Q: A phenylalanine sits just beyond a pair of prolines, in a loop of cytochrome c552 from Gammaproteobacteria. That protein is the target: MSKKMLRSTVVCFLVATCYAFPATALDGYDKFVANCSGCHGENAEGIEGMAPPLYNPELWAKLGDKRNDYIAGVITGGLSGTLNNSDNRFDGMVMPPQDFIDTADLVAITHYILNELNHVTGGPDAALFDKLKSAPHSHKDLQKLRNGN

The starting design is a 94-residue minibinder: QRVDFDLDDPDQSVDDVRAAIVELFGGDDDDPDVTKSILVRRGGYVIQLYMPERNLYLFTYGKDGKLRYMSPEPLTVEEALEAFDRAVAEIEAQ

Predicted structure:
């Protein structure tokens, strides 16, 4: 009786994806320092003559359910008119769009600004950032959001 | 309205960017709701031209993502061309 060796082609692929760590688990503060602190300061305290402080609990509370749309819209589309109409110490300043920053980093940055710095819950998700990168709010619409309209 | 350039692509050139600066920012567009920008990548650096409400500015960002330069005043198109050429020269000297 001849033994036939049946060649088993069953290869157990241990898919390493079971052990894959989220690639987007980023420290929002470190990303803020890298991308935002040049204008806003390393503690988000603002730099007089350049950019306002981002600690502003009154602003974030006033925005309420518009908060995510506002902060993501400003980051992706920039803002200029509000700075010209704000406190004199920030006159003539512009915030340029930061839409070239990776979406995952923007999510982490806004988590730092809103949740850690200003103690509010929530924040823009990746889908909102991606939408606003492709179709930014106008500065006129952002000014309306900021002013409660 | 954003126009992107990658100067690491051999099919894209400084002259292409200069032409876009003139074309995009040189018109007399009265639509304040349309923000215009040009984003230029080179060797990990970013040069950004940004015109909200008819005021043209230039920003540069280093490989680490940090701001390296911000024009202190609005630029004319000619000043923007000069600032762009200077930014490219500084990047290429690295």
């Amino acid at each position: 009786m001849s033994k036939k060796m049946l060649r088993s082609t069953v290869v157990c692929f241990l898919v390493a994806t079971c052990y894959a760590f989220p690639a987007t688990a980023l420290d929002g503060y470190d990303k803020f320092v890298a991308n935002c602190s040049g204008c806003h300061g390393e503690n988000a305290e603002g730099i007089e003559g350049m950019a306002p402080p981002l600690y502003n609990p009154e602003l974030w509370a006033k925005l309420g359910d518009k908060r995510n749309d506002y902060i993501a819209g400003v980051i992706t589309g920039g803002l200029s008119g509000t700075l010209n109409n704000s406190d004199n110490r920030f006159d003539g300043m512009v915030m340029p769009p930061q839409d070239f920053i990776d979406t995952a980093d923007l999510v982490a940055i806004t988590h730092y600004i809103l949740n850690e710095l200003n103690h509010v819950t929530g924040g823009p998700d990746a889908a909102l950032f991606d939408k606003l990168k492709s179709a930014p709010h106008s500065h006129k619409d952002l000014q309306k959001l900021r002013n409660g309209n | 309205q954003r126009v992107d350039f990658d100067l690491d692509d051999p099919d894209q050139s400084v002259d292409d960017v200069r032409a876009a600066i003139v074309e995009l920012f040189g018109g007399d567009d009265d639509d304040p709701d349309v923000t215009k920008s040009i984003l230029v990548r080179r060797g990990g650096y970013v040069i950004q031209l940004y015109m909200p409400e008819r005021n043209l500015y230039l920003f540069t960002y280093g490989k680490d993502g940090k701001l390296r330069y911000m024009s202190p005043e609005p630029l004319t198109v000619e000043e923007a061309l000069e600032a762009f050429d200077r930014a490219v020269a500084e990047i290429e000297a690295q």

How should its edits be read?

A: The structures and binding effects, however plausible, are computed and not measured. Each step edits the binder and is compared with the incumbent, the best design so far.

Q: How does Lys66 to Trp affect the thermodynamic favourability of binding?

A: It is predicted to be about unchanged. This loop lysine rests against the target's Ala34. The larger tryptophan also reaches Val33 and Gly38, but the extra coverage brings no clear benefit and is not kept.

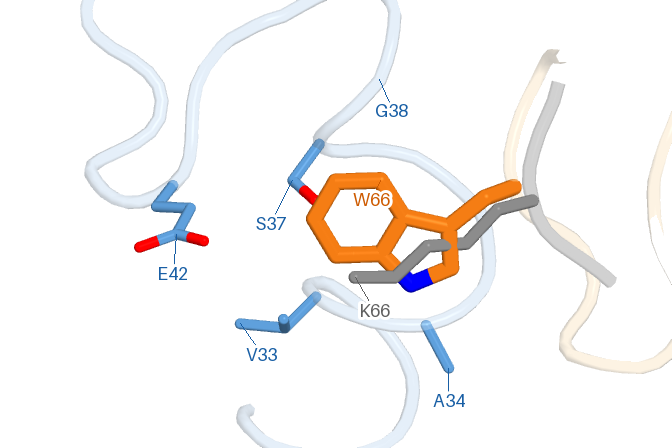
Lys66 to Trp near the target's Val33, Ala34 and Gly38, with the old side chain gray, the new one orange and target residues blue. The close-ups each come from a single predicted structure, whose polar contacts are dashed; the text counts only contacts that most of the models share.

Q: Is the variant with Leu39 to Phe and Gln48 to Met a poorer binder?

A: Yes, far poorer in the prediction, so it is dropped. On neighbouring strands, Leu39 meets the target's Phe100 and Gln48 hydrogen-bonds to the backbone of its Pro97. The variant cannot be placed reliably, so added bulk and lost polarity are only possible causes.

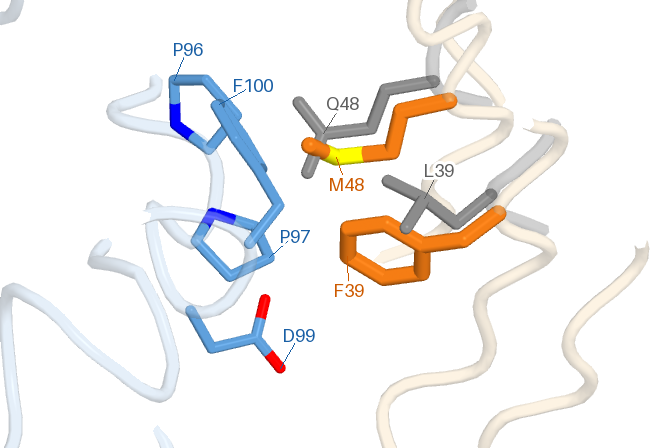
Leu39 to Phe and Gln48 to Met near the target's Pro97 and Phe100.

Q: Would Arg2 to Tyr with Gln48 to Ile be a step backward?

A: Yes, predicted binding worsens, and both are discarded. Arg2, on the first strand, forms a salt bridge with the target's Asp99. Tyrosine lacks that charge, and isoleucine cannot make glutamine's hydrogen bond. Either might matter, but no dependable bound structure emerges.

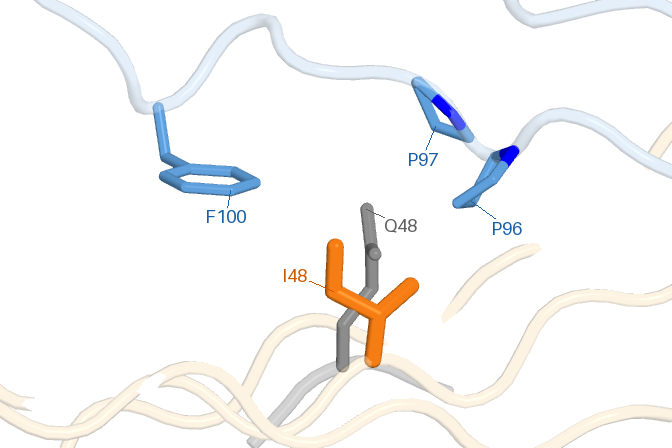
Gln48 to Ile near the target's Pro96, Pro97 and Phe100.

Q: With Arg2 to Leu and Leu39 to Ile, does the binder hold on more tightly?

A: Seemingly not; its modelled grip loosens. The charge facing the target's Asp99 goes again, and the side chain beside its Phe100 changes shape. With the bound position uncertain, neither edit can be singled out, and neither stays.

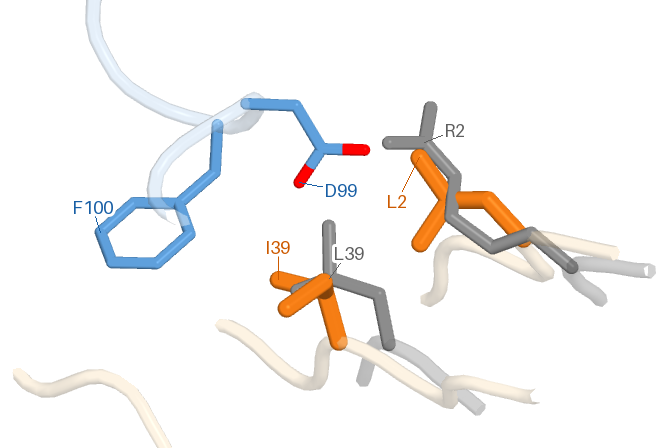
Arg2 to Leu and Leu39 to Ile near the target's Asp99 and Phe100.

Q: What does Leu67 to Val do to the favourability of binding?

A: The prediction hardly moves. This loop leucine only grazes the target's Cys39, whereas valine settles against both Gly38 and Cys39. Despite the closer fit, the starting design remains the incumbent.

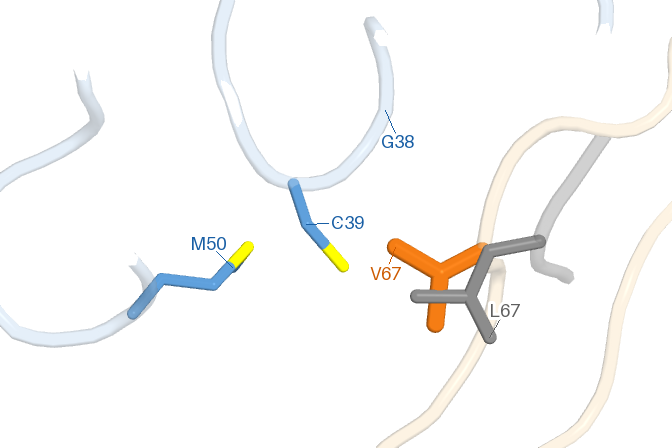
Leu67 to Val near the target's Gly38 and Cys39.

Q: Do Thr35 to Asp and Lys63 to Pro make a poorer binder?

A: No, a better one is predicted, and both carry forward. Thr35, in a loop, just brushes the target's His139; aspartate lies against it and forms a hydrogen bond. Loop position 63 has no lasting contact either way, though proline might stiffen it, so the credit cannot be divided. The binder's Pro52 gains contact with the target's Val94, while Tyr50 loses its bond to the target's Met95 backbone.

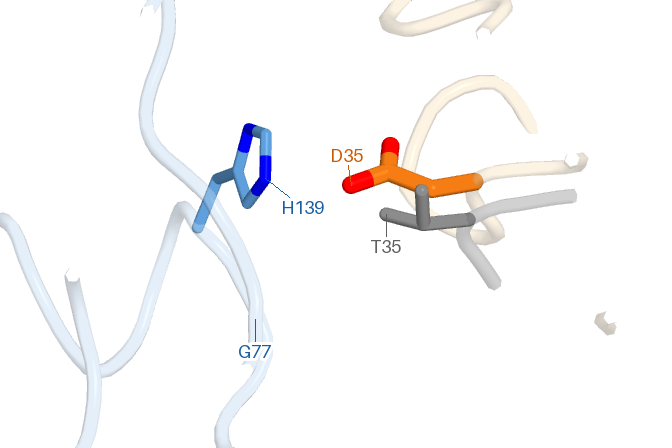
Thr35 to Asp near the target's Gly77 and His139.

Q: Would Tyr61 to Phe set the binder back?

A: Yes, computed binding worsens sharply, and tyrosine stays. From its strand, Tyr61 hydrogen-bonds to the target's Gln98 and leans on Phe100. Phenylalanine keeps neither contact, suggesting that the hydroxyl holds the ring in place in this design.

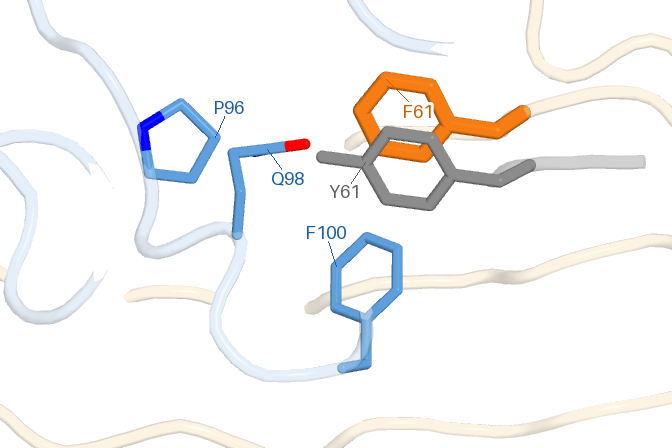
Tyr61 to Phe near the target's Gln98 and Phe100.

Q: Do Asp33 to Glu and Phe59 to Met tighten the hold?

A: Seemingly not; the predicted grip is much looser, and both are rejected. Loop residue Asp33 skims the target's Ser138 and Lys140, glutamate only Lys140. Strand position 59 touches the target's Pro96 either way. A flat ring may suit proline better than a flexible chain, but the contacts explain little.

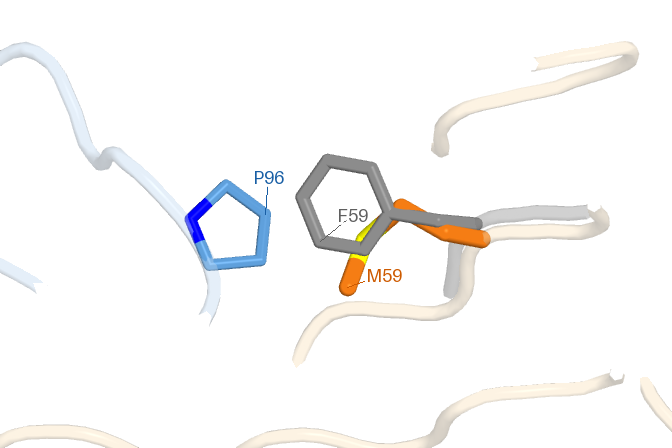
Phe59 to Met near the target's Pro96.

Q: How is the favourability of binding affected by Gln48 to Arg?

A: It is predicted to rise, giving a new incumbent. Arginine trades the hydrogen bond to the target's Pro97 backbone for packing against that proline and a salt bridge with Asp99, a plausible source of the gain. The binder's Arg2 also gains a bond to the target's Thr76 backbone and contact with Pro97 and Pro136. Pro52 leaves the target's Val94, and Lys66 loses a backbone bond to its Ala34.

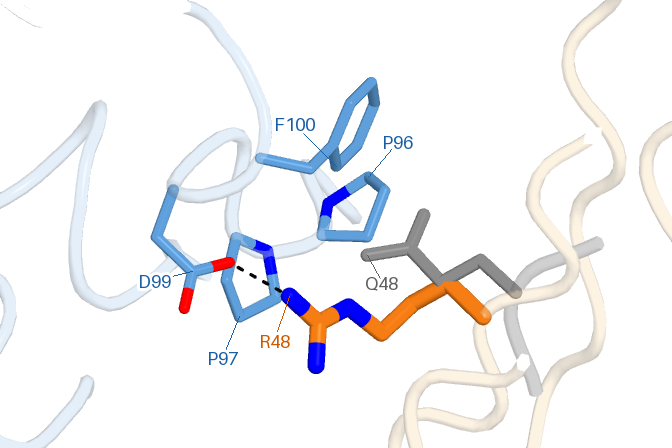
Gln48 to Arg near the target's Pro97 and Asp99.

Q: Is the variant with Tyr57 to Asn and Glu90 to Ala a poorer binder?

A: Yes, poorer as modelled, so it is set aside. The strand tyrosine covers the target's Val94, which small, polar asparagine hardly reaches. Helix position 90 makes no stable contact before or after. Lost hydrophobic cover is the likelier cause, though Pro52 returns to that valine.

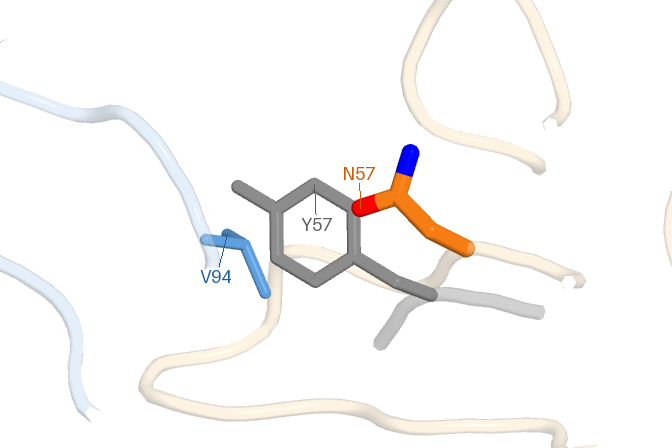
Tyr57 to Asn near the target's Val94.

Q: Would Asp35 to Ser with Tyr50 to Trp be a step backward?

A: Yes, a large one by prediction, and neither is kept. Serine gives up aspartate's hold on the target's Ser138 and His139. On its strand, tryptophan still covers the target's Gly78 and Val94 through Pro97, but lacks tyrosine's bond to the Leu79 backbone. Arg2's newer contacts go too. Either edit could be responsible.

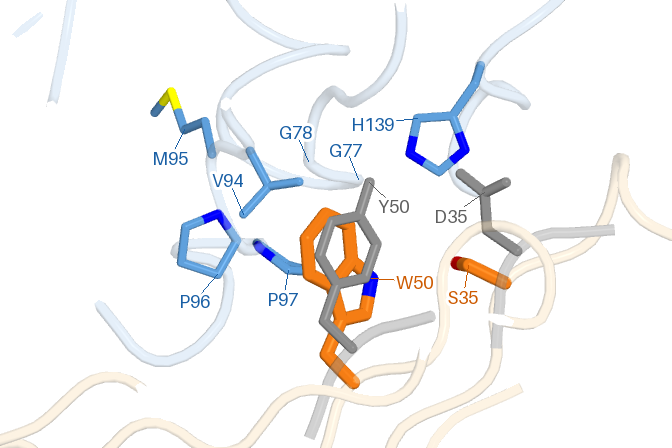
Asp35 to Ser and Tyr50 to Trp near the target's Gly78, Val94 through Pro97, and His139.

Q: Does the variant with Asp35 to Asn and Leu67 to Ile grip more tightly?

A: Seemingly not; its computed grip loosens greatly, and the incumbent stands. Asparagine still bonds to the target's His139 side chain, but loses that residue's backbone and Ser138. Isoleucine, like leucine, only grazes the target's Cys39. Arg2's newer contacts vanish again. Aspartate's charge may matter, though that edit is not isolated.

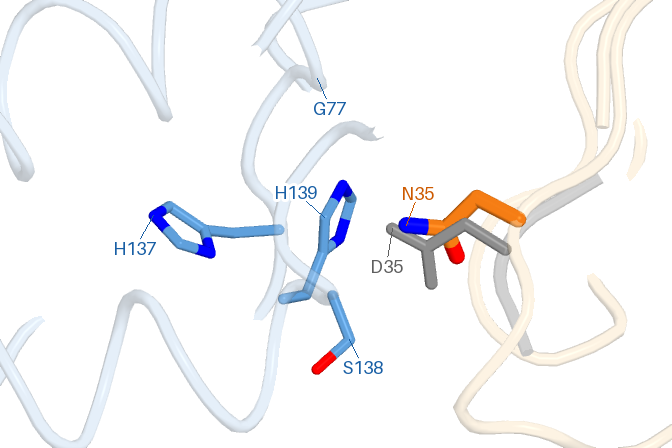
Asp35 to Asn near the target's Ser138 and His139.

Q: How does the binder's Ser37 to Thr affect the favourability of binding?

A: It falls steeply in the prediction, so serine stays. Neither residue at this strand position keeps contact with the target. Yet Arg2 loses the target's Thr76 and Pro97, and Asp35 loses its Ser138. The added methyl may disturb its surroundings, but the contacts offer no direct explanation.

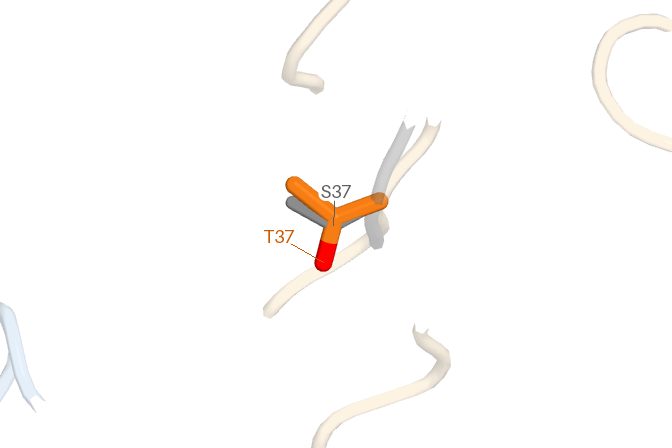
The binder's Ser37 to Thr, with no target residue near enough to draw.

Q: Do Arg48 to Met and Tyr61 to Met give a poorer binder?

A: Yes, a far poorer one is predicted, and both are dropped. Met48 touches the target's Pro97 and Phe100 but cannot form a salt bridge with Asp99. Met61 loses the target's Gln98 and Phe100, and Arg2's newer contacts disappear. New contacts from Tyr50 and Leu67 evidently do not compensate.

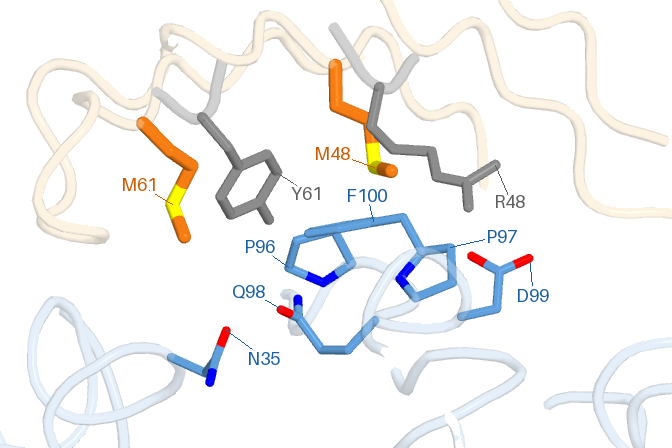
Arg48 to Met and Tyr61 to Met near the target's Pro97, Gln98, Asp99 and Phe100.

Q: Would Met70 to Gln be a backward move?

A: Yes, modelled binding worsens greatly, so methionine stays. This strand residue only brushes the target's Val94, and glutamine loses even that. The binder's Asp35, Tyr50 and Glu53 also shed contacts, hinting that a hydrophobic side chain here supports the wider interface.

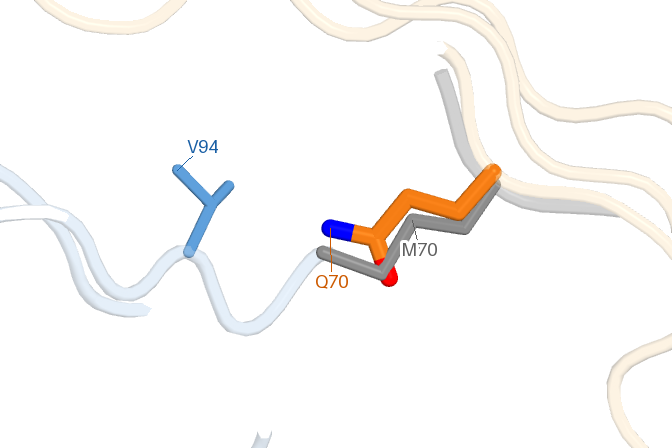
Met70 to Gln near the target's Val94.

Q: Does Lys66 to Ile strengthen the hold?

A: Seemingly not; the predicted grip loosens, and lysine stays. Isoleucine sits against the target's Ala34, which lysine now scarcely meets, so the contacts do not explain the loss. Since tryptophan is tolerated earlier, lost charge alone is a doubtful reason.

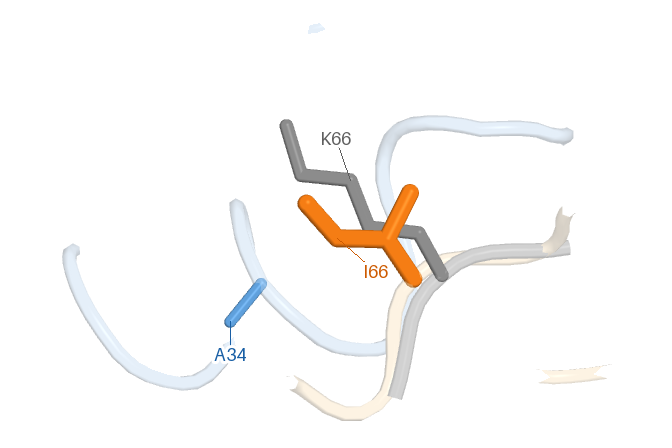
Lys66 to Ile near the target's Ala34.

Q: How do Tyr61 to Phe and Leu67 to Val together affect the favourability of binding?

A: It is predicted to go up, and both carry forward. Phe61 lacks the hydrogen bond to the target's Gln98 but packs against Gln98 and Phe100. Val67 fits against the target's Gly38 and Cys39, and Lys66 gains a bond to its Ser37. Separately, on earlier designs, the first edit fares far worse and the second is neutral. Their pairing, or the arrival of Arg48, may account for the difference.

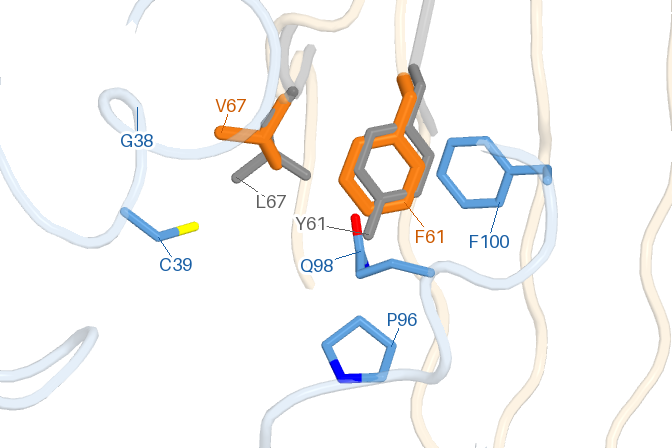
Tyr61 to Phe and Leu67 to Val near the target's Gly38, Cys39, Gln98 and Phe100.

Q: Which design is best overall?

A: The one carrying Asp35, Arg48, Phe61, Pro63 and Val67, predicted to bind far better than the start: QRVDFDLDDPDQSVDDVRAAIVELFGGDDDDPDVDKSILVRRGGYVIRLYMPERNLYLFTFGPDGKVRYMSPEPLTVEEALEAFDRAVAEIEAQ

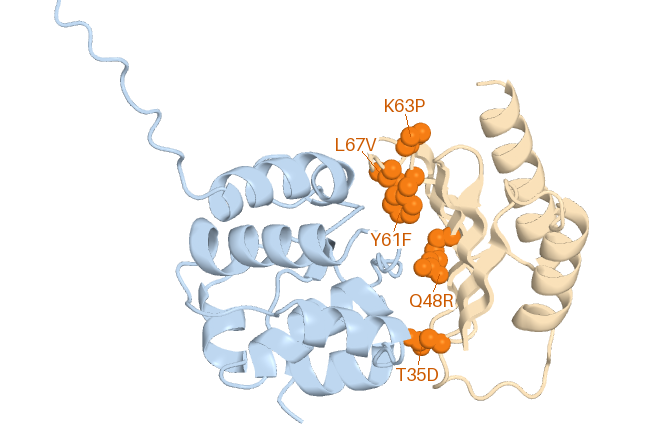
The final complex, with the target pale blue, the binder pale orange and side chains that differ from the start as orange spheres.

Q: What does this target want from a binder?

A: The predictions favor hydrophobic cover for the target's Val94 through Phe100, supplied by the binder's Tyr50, Tyr57, Phe59, Phe61, Leu39 and Val46. They favor arginines at binder positions 2 and 48 facing the target's Asp99, and aspartates at 35 and 33 facing its His139 and Lys140. At the edge, the binder's Val67 fits the target's Gly38 and Cys39, while Lys66 supplies hydrogen bonds.

They disfavor threonine at binder position 37, isoleucine at 66 and glutamine at 70. Variants that remove those arginines or Asp35, or replace the aromatic rings with non-aromatic side chains, also fare worse, though always with a second edit present. Phenylalanine at 61 is favored only in the design that also has Arg48 and Val67.